# Stepwise changes to a minibinder against an McjB domain protein

The target was the Microcin J25-processing protein McjB C-terminal domain-containing protein from Streptomycetaceae.

Target sequence: MTIERHAAEAATRFRRALETSSEETRLIGLREFPHGACLDASLLLAEYLEDCGLGTWECVAGERPFRPALPQSHAWLEQDGLILDITADQFDDAPRQAVWVTRDPSWHQQFGDPEPRARLWRPQDEELLDAYDELRAIADGR

Starting minibinder sequence: MSDRAREARFLIARLFSSGPDEEREREVLEALREDPEIAEGFFDFIDGELGFLFGPEEAEKYKAAVRELLRR

This is the structural model for those sequences.
Amino acid sequence: MTIERHAAEAATRFRRALETSSEETRLIGLREFPHGACLDASLLLAEYLEDCGLGTWECVAGERPFRPALPQSHAWLEQDGLILDITADQFDDAPRQAVWVTRDPSWHQQFGDPEPRARLWRPQDEELLDAYDELRAIADGR
Amino acid sequence: MSDRAREARFLIARLFSSGPDEEREREVLEALREDPEIAEGFFDFIDGELGFLFGPEEAEKYKAAVRELLRR
Repeated sequence: MTIERHAAEAATRFRRALETSSEETRLIGLREFPHGACLDASLLLAEYLEDCGLGTWECVAGERPFRPALPQSHAWLEQDGLILDITADQFDDAPRQAVWVTRDPSWHQQFGDPEPRARLWRPQDEELLDAYDELRAIADGR
Repeated sequence: MSDRAREARFLIARLFSSGPDEEREREVLEALREDPEIAEGFFDFIDGELGFLFGPEEAEKYKAAVRELLRR
């Protein structure tokens, strides 16, 4: 099995966990998942993928022009040219795939041109750590 | 973190990290107009988190954009 298949399967479990988690978990900015949840969901998913033995996934964030005064930001995961995005289906111009695995960067490049594109590992805070514990349990079927 | 700080973080995500939605934008702006503590937290969060992600110049652009929208 390829890393793509294993990552897609793990991300599917984790996205289901995000969709079915308790209201308390959702108070940290996941309340309207997938809307507005791209950074927190990506950071949490990266932790889950590493715990599943699927390597290190870099969280990538960027912005694109949306209106003259209001940019639109987005975040997703990358590993060795592979893109994994579990929140792009909130956008009208993206595929309607809950879990999007691709090596074609064309849509995501909109968020890195002309604006800065950050690559980051977010420091853990207590609320994200608590949310992760619940989400992992759900994703693992516990 | 206080309930008001959580609400400020949620409003930032809704305004800047969501697909296009005029109703969501209006709801965020109404919340900021109605609660000065949430508004203070919102602008502080832009400096802290968006300033970290994209740098202080971008954080200022985000704040200026929100201030302009609040005037309308």

All structures here were computed rather than measured, so every effect on binding should be read as a prediction.

## Round 1: E58->D

Binder residue E58, in helix 4, lay against the like-charged target E63. Shortening it to aspartate made the design rank worse than the starting sequence, which remained the current lead. The model could not place the variant reliably. Aspartate kept the negative charge, so it probably did nothing to relieve the repulsion.

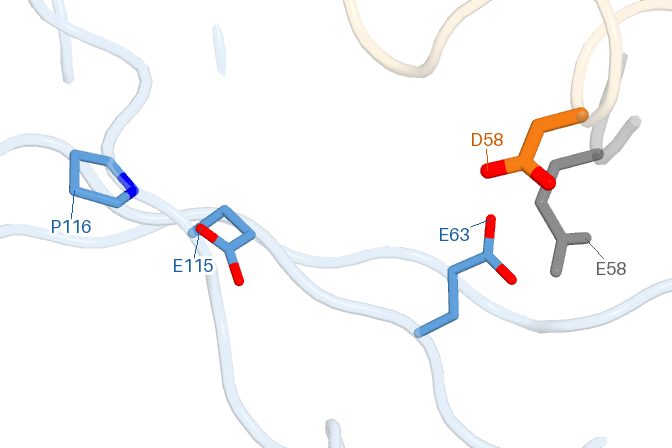
E58->D near target E63, E115 and P116, with the old side chain in gray, the new one in orange and target residues in blue. Each close-up shows one of several predicted models, with close polar atoms joined by dashes; only those that persist from model to model count as bonds in the text.

## Round 2: Y62->F

Y62, also in helix 4, hydrogen-bonded to target E63 and rested against both E63 and P71. The change to phenylalanine was predicted to be harmful and was dropped. No dependable binding geometry emerged. Because phenylalanine lacks only the hydroxyl group, the result suggested that a polar link to target E63 mattered here.

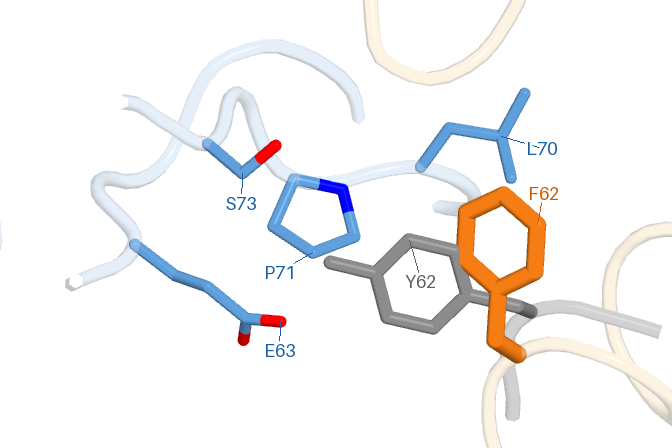
Y62->F with target E63, L70, P71 and S73.

## Round 3: E25->N

In helix 2, binder E25 formed a salt bridge with target R67. With asparagine in its place, the design was less likely to bind, by the model, and the current lead stood. The variant's position on the target was uncertain, but losing a charge pair to a shorter, neutral side chain was a plausible cause.

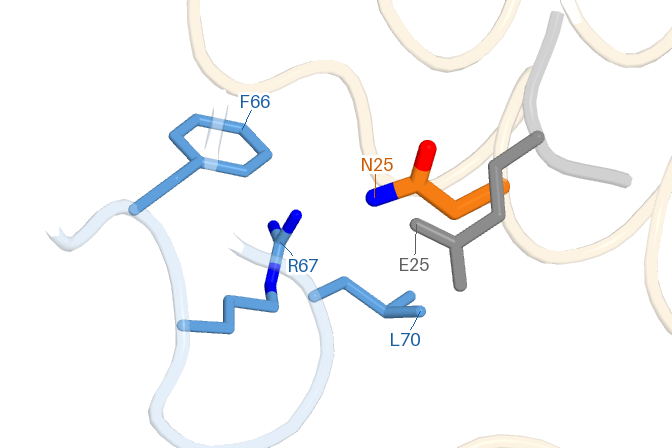
E25->N with target F66, R67 and L70.

## Round 4: A13->L

The methyl group of A13, in binder helix 1, sat against target G36. Leucine here strengthened the modelled interaction, and the variant became the current lead. L13 touched the same glycine and found no new partner. Glycine leaves its backbone exposed, and a larger nonpolar side chain may have covered that surface more fully.

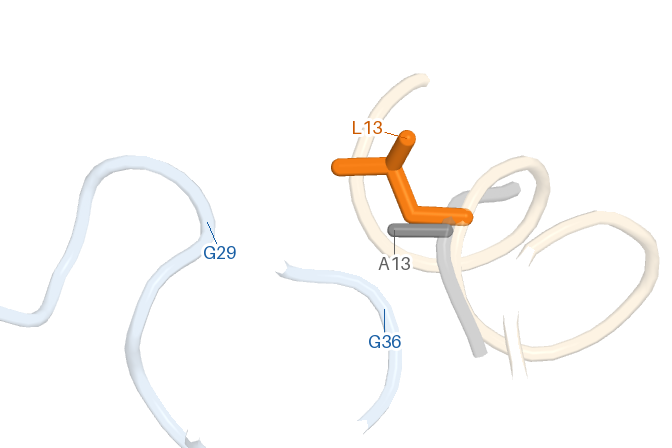
A13->L with target G29 and G36.

## Round 5: E7->D/R9->E

In the current lead, helix 1 made salt bridges from E7 to target R31 and from R9 to target D40. Shortening the first residue to aspartate and switching the second to glutamate gave a design that ranked far worse and was discarded. Its modelled complex was too uncertain to interpret. E9 may have repelled target D40, and D7 may have fallen short of target R31, but the two effects could not be separated.

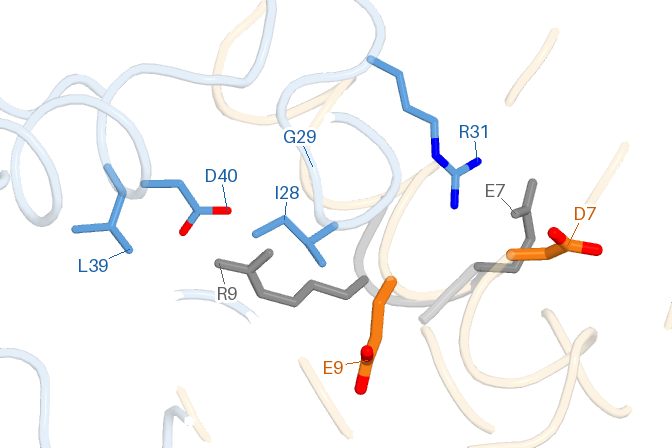
E7->D/R9->E laid onto the earlier design's pose, with target I28, G29, R31, L39 and D40.

## Round 6: G19->L

G19, in the loop after binder helix 1, hydrogen-bonded through its backbone to target Q90. Replacing it with leucine was predicted to be very harmful, so glycine stayed. The model settled on no clear arrangement of the two proteins. Leucine's projecting, branched side chain may have fitted poorly at this point in the loop.

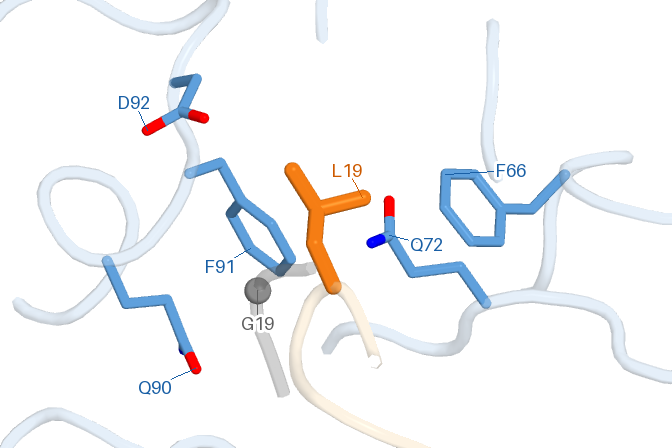
G19->L with target F66, Q72, Q90, F91 and D92.

## Round 7: F16->I/R24->M

F16, at the end of helix 1, lay against target L70 and P71 and made a backbone hydrogen bond with target S73. R24, in helix 2, paired with target E32 and touched target H35. With isoleucine and methionine in these places, the modelled interaction became much weaker, and neither was kept. No trustworthy contacts could be read. The loss of the aromatic ring, the salt bridge or both could have been responsible.

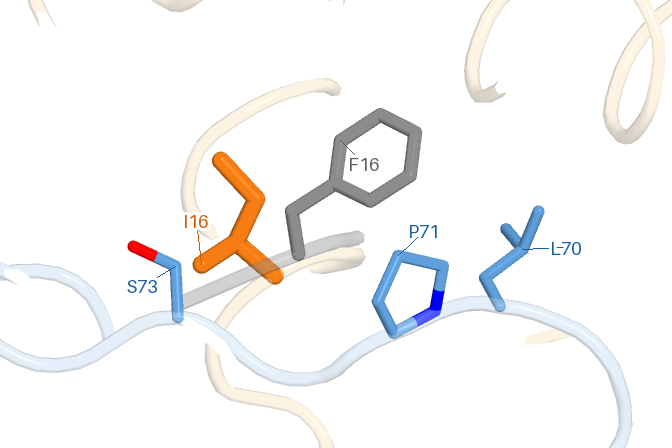
F16->I with target L70, P71 and S73.

## Round 8: S17->D

Binder loop residue S17 was joined to target G36 by a hydrogen bond between their backbones. Aspartate, introduced alone, left the design far less likely to bind, by the model, and the current lead was unchanged. Without a reliable structure, the cause stayed open. One possibility was that this particular sequence could not accommodate an added charge so close to the target backbone.

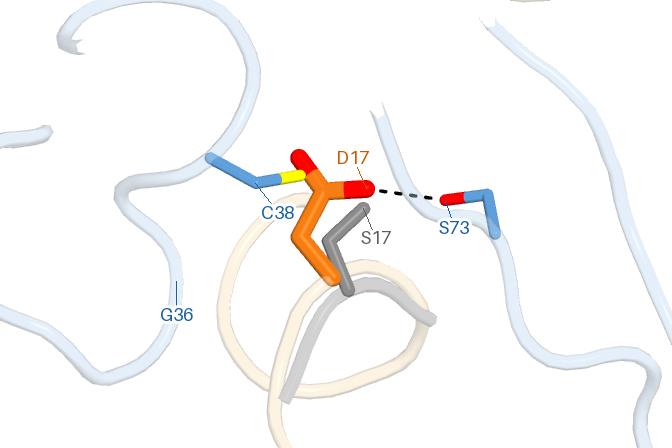
S17->D with target G36, C38 and S73.

## Round 9: F10->D/F16->Y/S17->Q

This round changed F10 in helix 1, which leaned on target R31 and E32, to aspartate. It also put tyrosine at F16, beside target L70 and P71, and glutamine at S17, beside target G36. The combination ranked far worse and was set aside. The model found no convincing way to dock it. Trading the broad ring of F10 for a small acid may have been costly, though any of the changes could have contributed.

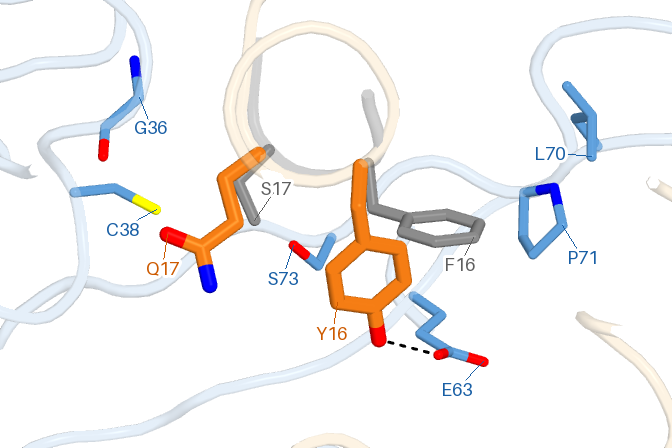
F16->Y/S17->Q with target G36, C38, E63, L70, P71 and S73.

## Round 10: G41->A/E58->S

G41, in binder helix 3, had no lasting contact with the target, while E58 still faced the negative charge of target E63. Alanine and serine at these positions were together predicted to be helpful, and both entered the current lead.

S58 hydrogen-bonded to target E63, and binder K61 gained a salt bridge to the same residue, although F10 lost its contact with target R31. Turning a repulsion into a hydrogen bond was a likely benefit. A41 stayed out of the interface, but alanine favors helices more than glycine does, so it may have shared the credit.

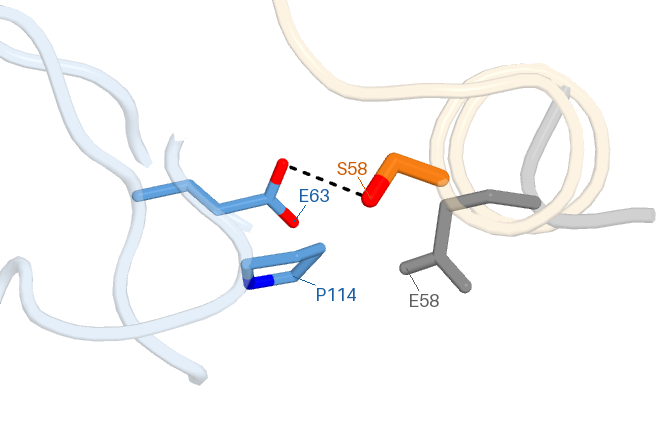
E58->S with target E63 and P114.

## Round 11: L13->Y/L50->M/F54->I

Binder L13 covered target G36. In helix 3, L50 made no consistent target contact, and F54 lay across target A61, G62 and S73. Changing them to tyrosine, methionine and isoleucine, respectively, weakened the modelled interaction, and none was carried forward.

Y13 reached target L39 as well as G36, but M50 only grazed target S73 and I54 only brushed target G62. Some contacts appeared elsewhere, while binder F16 lost touch with target P71. The gains may not have made up for removing a flat ring from the target's strands.

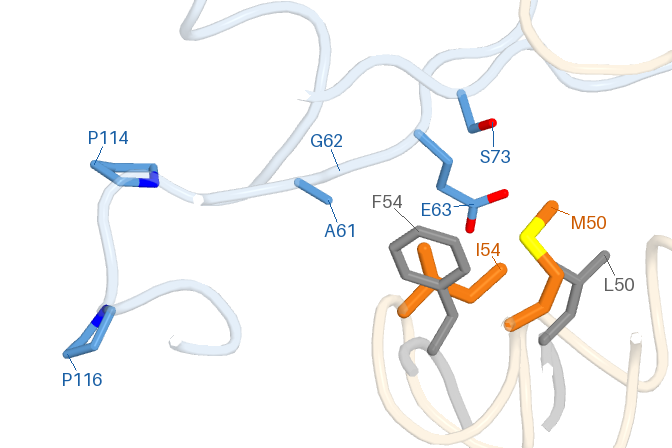
L50->M/F54->I with target A61, G62, E63, S73, P114 and P116.

## Round 12: G19->P

Loop residue G19, whose backbone bonded to target Q90, was this time changed to proline. The design ranked better and became the current lead. P19 nestled against target H35, Q90 and F91 in place of that hydrogen bond. Binder L53 also reached target A118, while R6 and R24 lost their contacts with target I28 and H35, respectively.

Given the result with leucine in round 6, shape seemed to matter more than nonpolar bulk. Proline's compact ring probably supplied packing surface while restraining the loop.

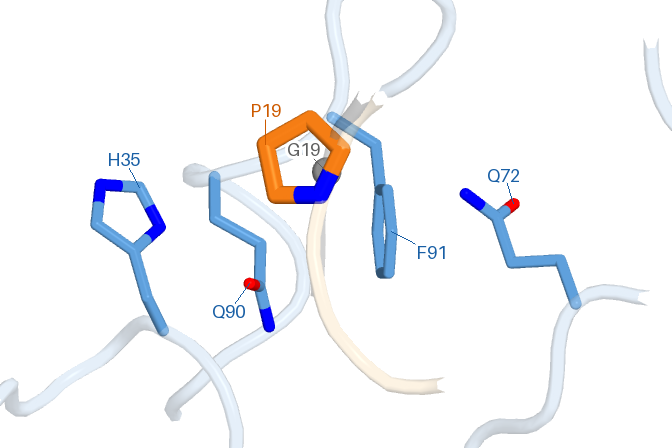
G19->P with target H35, Q72, Q90 and F91.

## Round 13: R14->I/S17->D/Y62->R

R14, in helix 1, formed a salt bridge with target E32. S17 hydrogen-bonded to target G36 and S73, and Y62 engaged target E63 and P71. With isoleucine, aspartate and arginine at these positions, the design was more likely to bind, by the model, and took over as the current lead.

I14 lay against target E32 and H35. D17 kept serine's hydrogen bonds and fitted closely against target G36, C38 and S73. R62 formed a salt bridge with target E63, stayed on P71 and hydrogen-bonded to S73. Nearby, binder S18 exchanged a hydrogen bond to target G36 for contact with H35.

S17->D alone had been predicted to be very harmful in round 8. Either its new surroundings, including P19, suited it better, or the accompanying changes outweighed its cost.

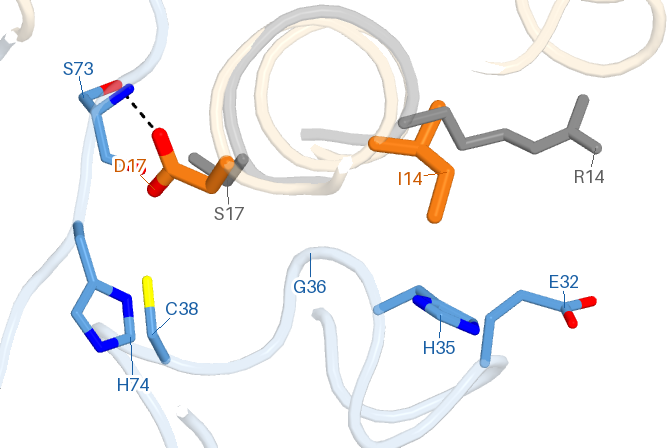
R14->I/S17->D with target E32, H35, G36, C38, S73 and H74.

## Round 14: S18->D

In the binder loop, S18 touched target H35 and bonded through its backbone to target Q72. Aspartate here made the modelled interaction far weaker and was rejected. D18 gained a hydrogen bond to target H35, but the bond to Q72 disappeared. So did the backbone bond from D17 to target G36 and the contact of P19 with target H35. A second acid beside D17 may have pushed the loop out of position.

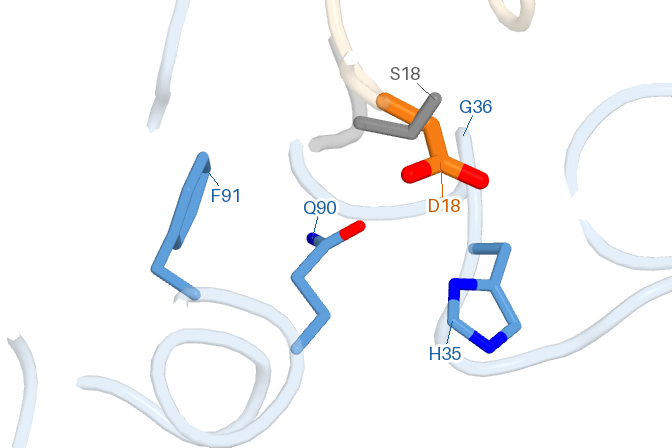
S18->D with target H35, G36, Q90 and F91.

## Round 15: I14->Q/S18->Q

Glutamine replaced both I14, which covered target E32 and H35, and S18, which met target H35 and Q72. The pair was predicted to be very harmful, leaving the current lead in place. Q14 scarcely reached target E32, and Q18 stayed on H35 without the bond to Q72. The salt bridge from binder E7 to target R31 was also lost. As in round 14, a larger residue at position 18 may have disturbed the loop, although poorer packing at position 14 could also explain the result.

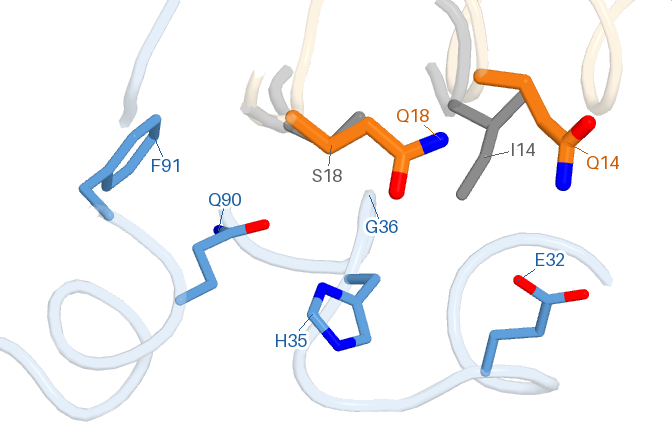
I14->Q/S18->Q with target E32, H35, G36, Q90 and F91.

## Round 16: S58->N

S58, in helix 4, hydrogen-bonded to target E63. The asparagine variant ranked far worse, and serine was retained. N58 still made that bond, so its own contacts did not explain the drop. Binder F54 lost contact with target E63, and R9 lost its bond to the backbone of target I28, hinting that the larger side chain shifted the binder.

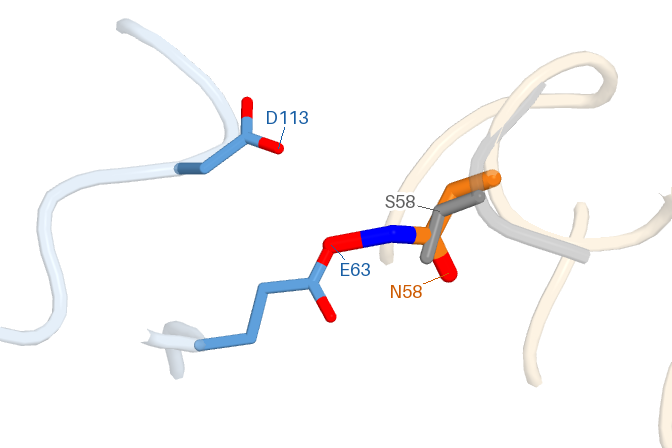
S58->N with target E63 and D113.

## The combined changes: A13->L/R14->I/S17->D/G19->P/G41->A/E58->S/Y62->R

The design from round 13 was the best overall. It ranked far better than the starting sequence, and its interface was predicted with confidence.

Final sequence: MSDRAREARFLILILFDSPPDEEREREVLEALREDPEIAEAFFDFIDGELGFLFGPESAEKRKAAVRELLRR

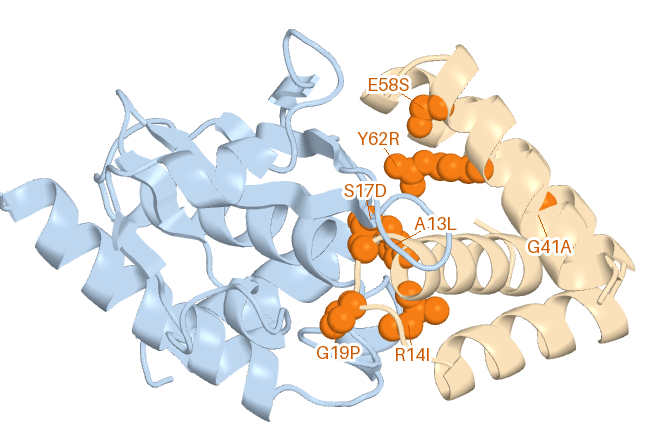
The whole final complex, with the target in pale blue, the binder in pale orange and side chains that differ from the start as orange spheres.

## What this target wants from a binder

The predictions favored a close fit between the end of binder helix 1, its following loop and the target surface around H35, G36 and S73. Leucine at position 13 and proline at 19 each helped on their own, and small serine was preferred at 18. I14 and D17 were favored only as part of a combination.

Around this center, the preferred design kept aromatic rings: F10 on target R31 and E32, F16 on target L70, and F54 across the target strand from A61 to E63. It also kept salt bridges from binder R6, E7 and R9 to target E127, R31 and D40, respectively. Facing target E63, the model favored small, neutral serine at 58 and a hydrogen-bond donor at 62, arginine in the best design.

The predictions argued against an acid or asparagine at 58, phenylalanine at 62, leucine at 19 and larger residues at 18. Combinations that removed the rings at 10, 16 or 54, or altered the charged residues at 7 and 9, also ranked worse.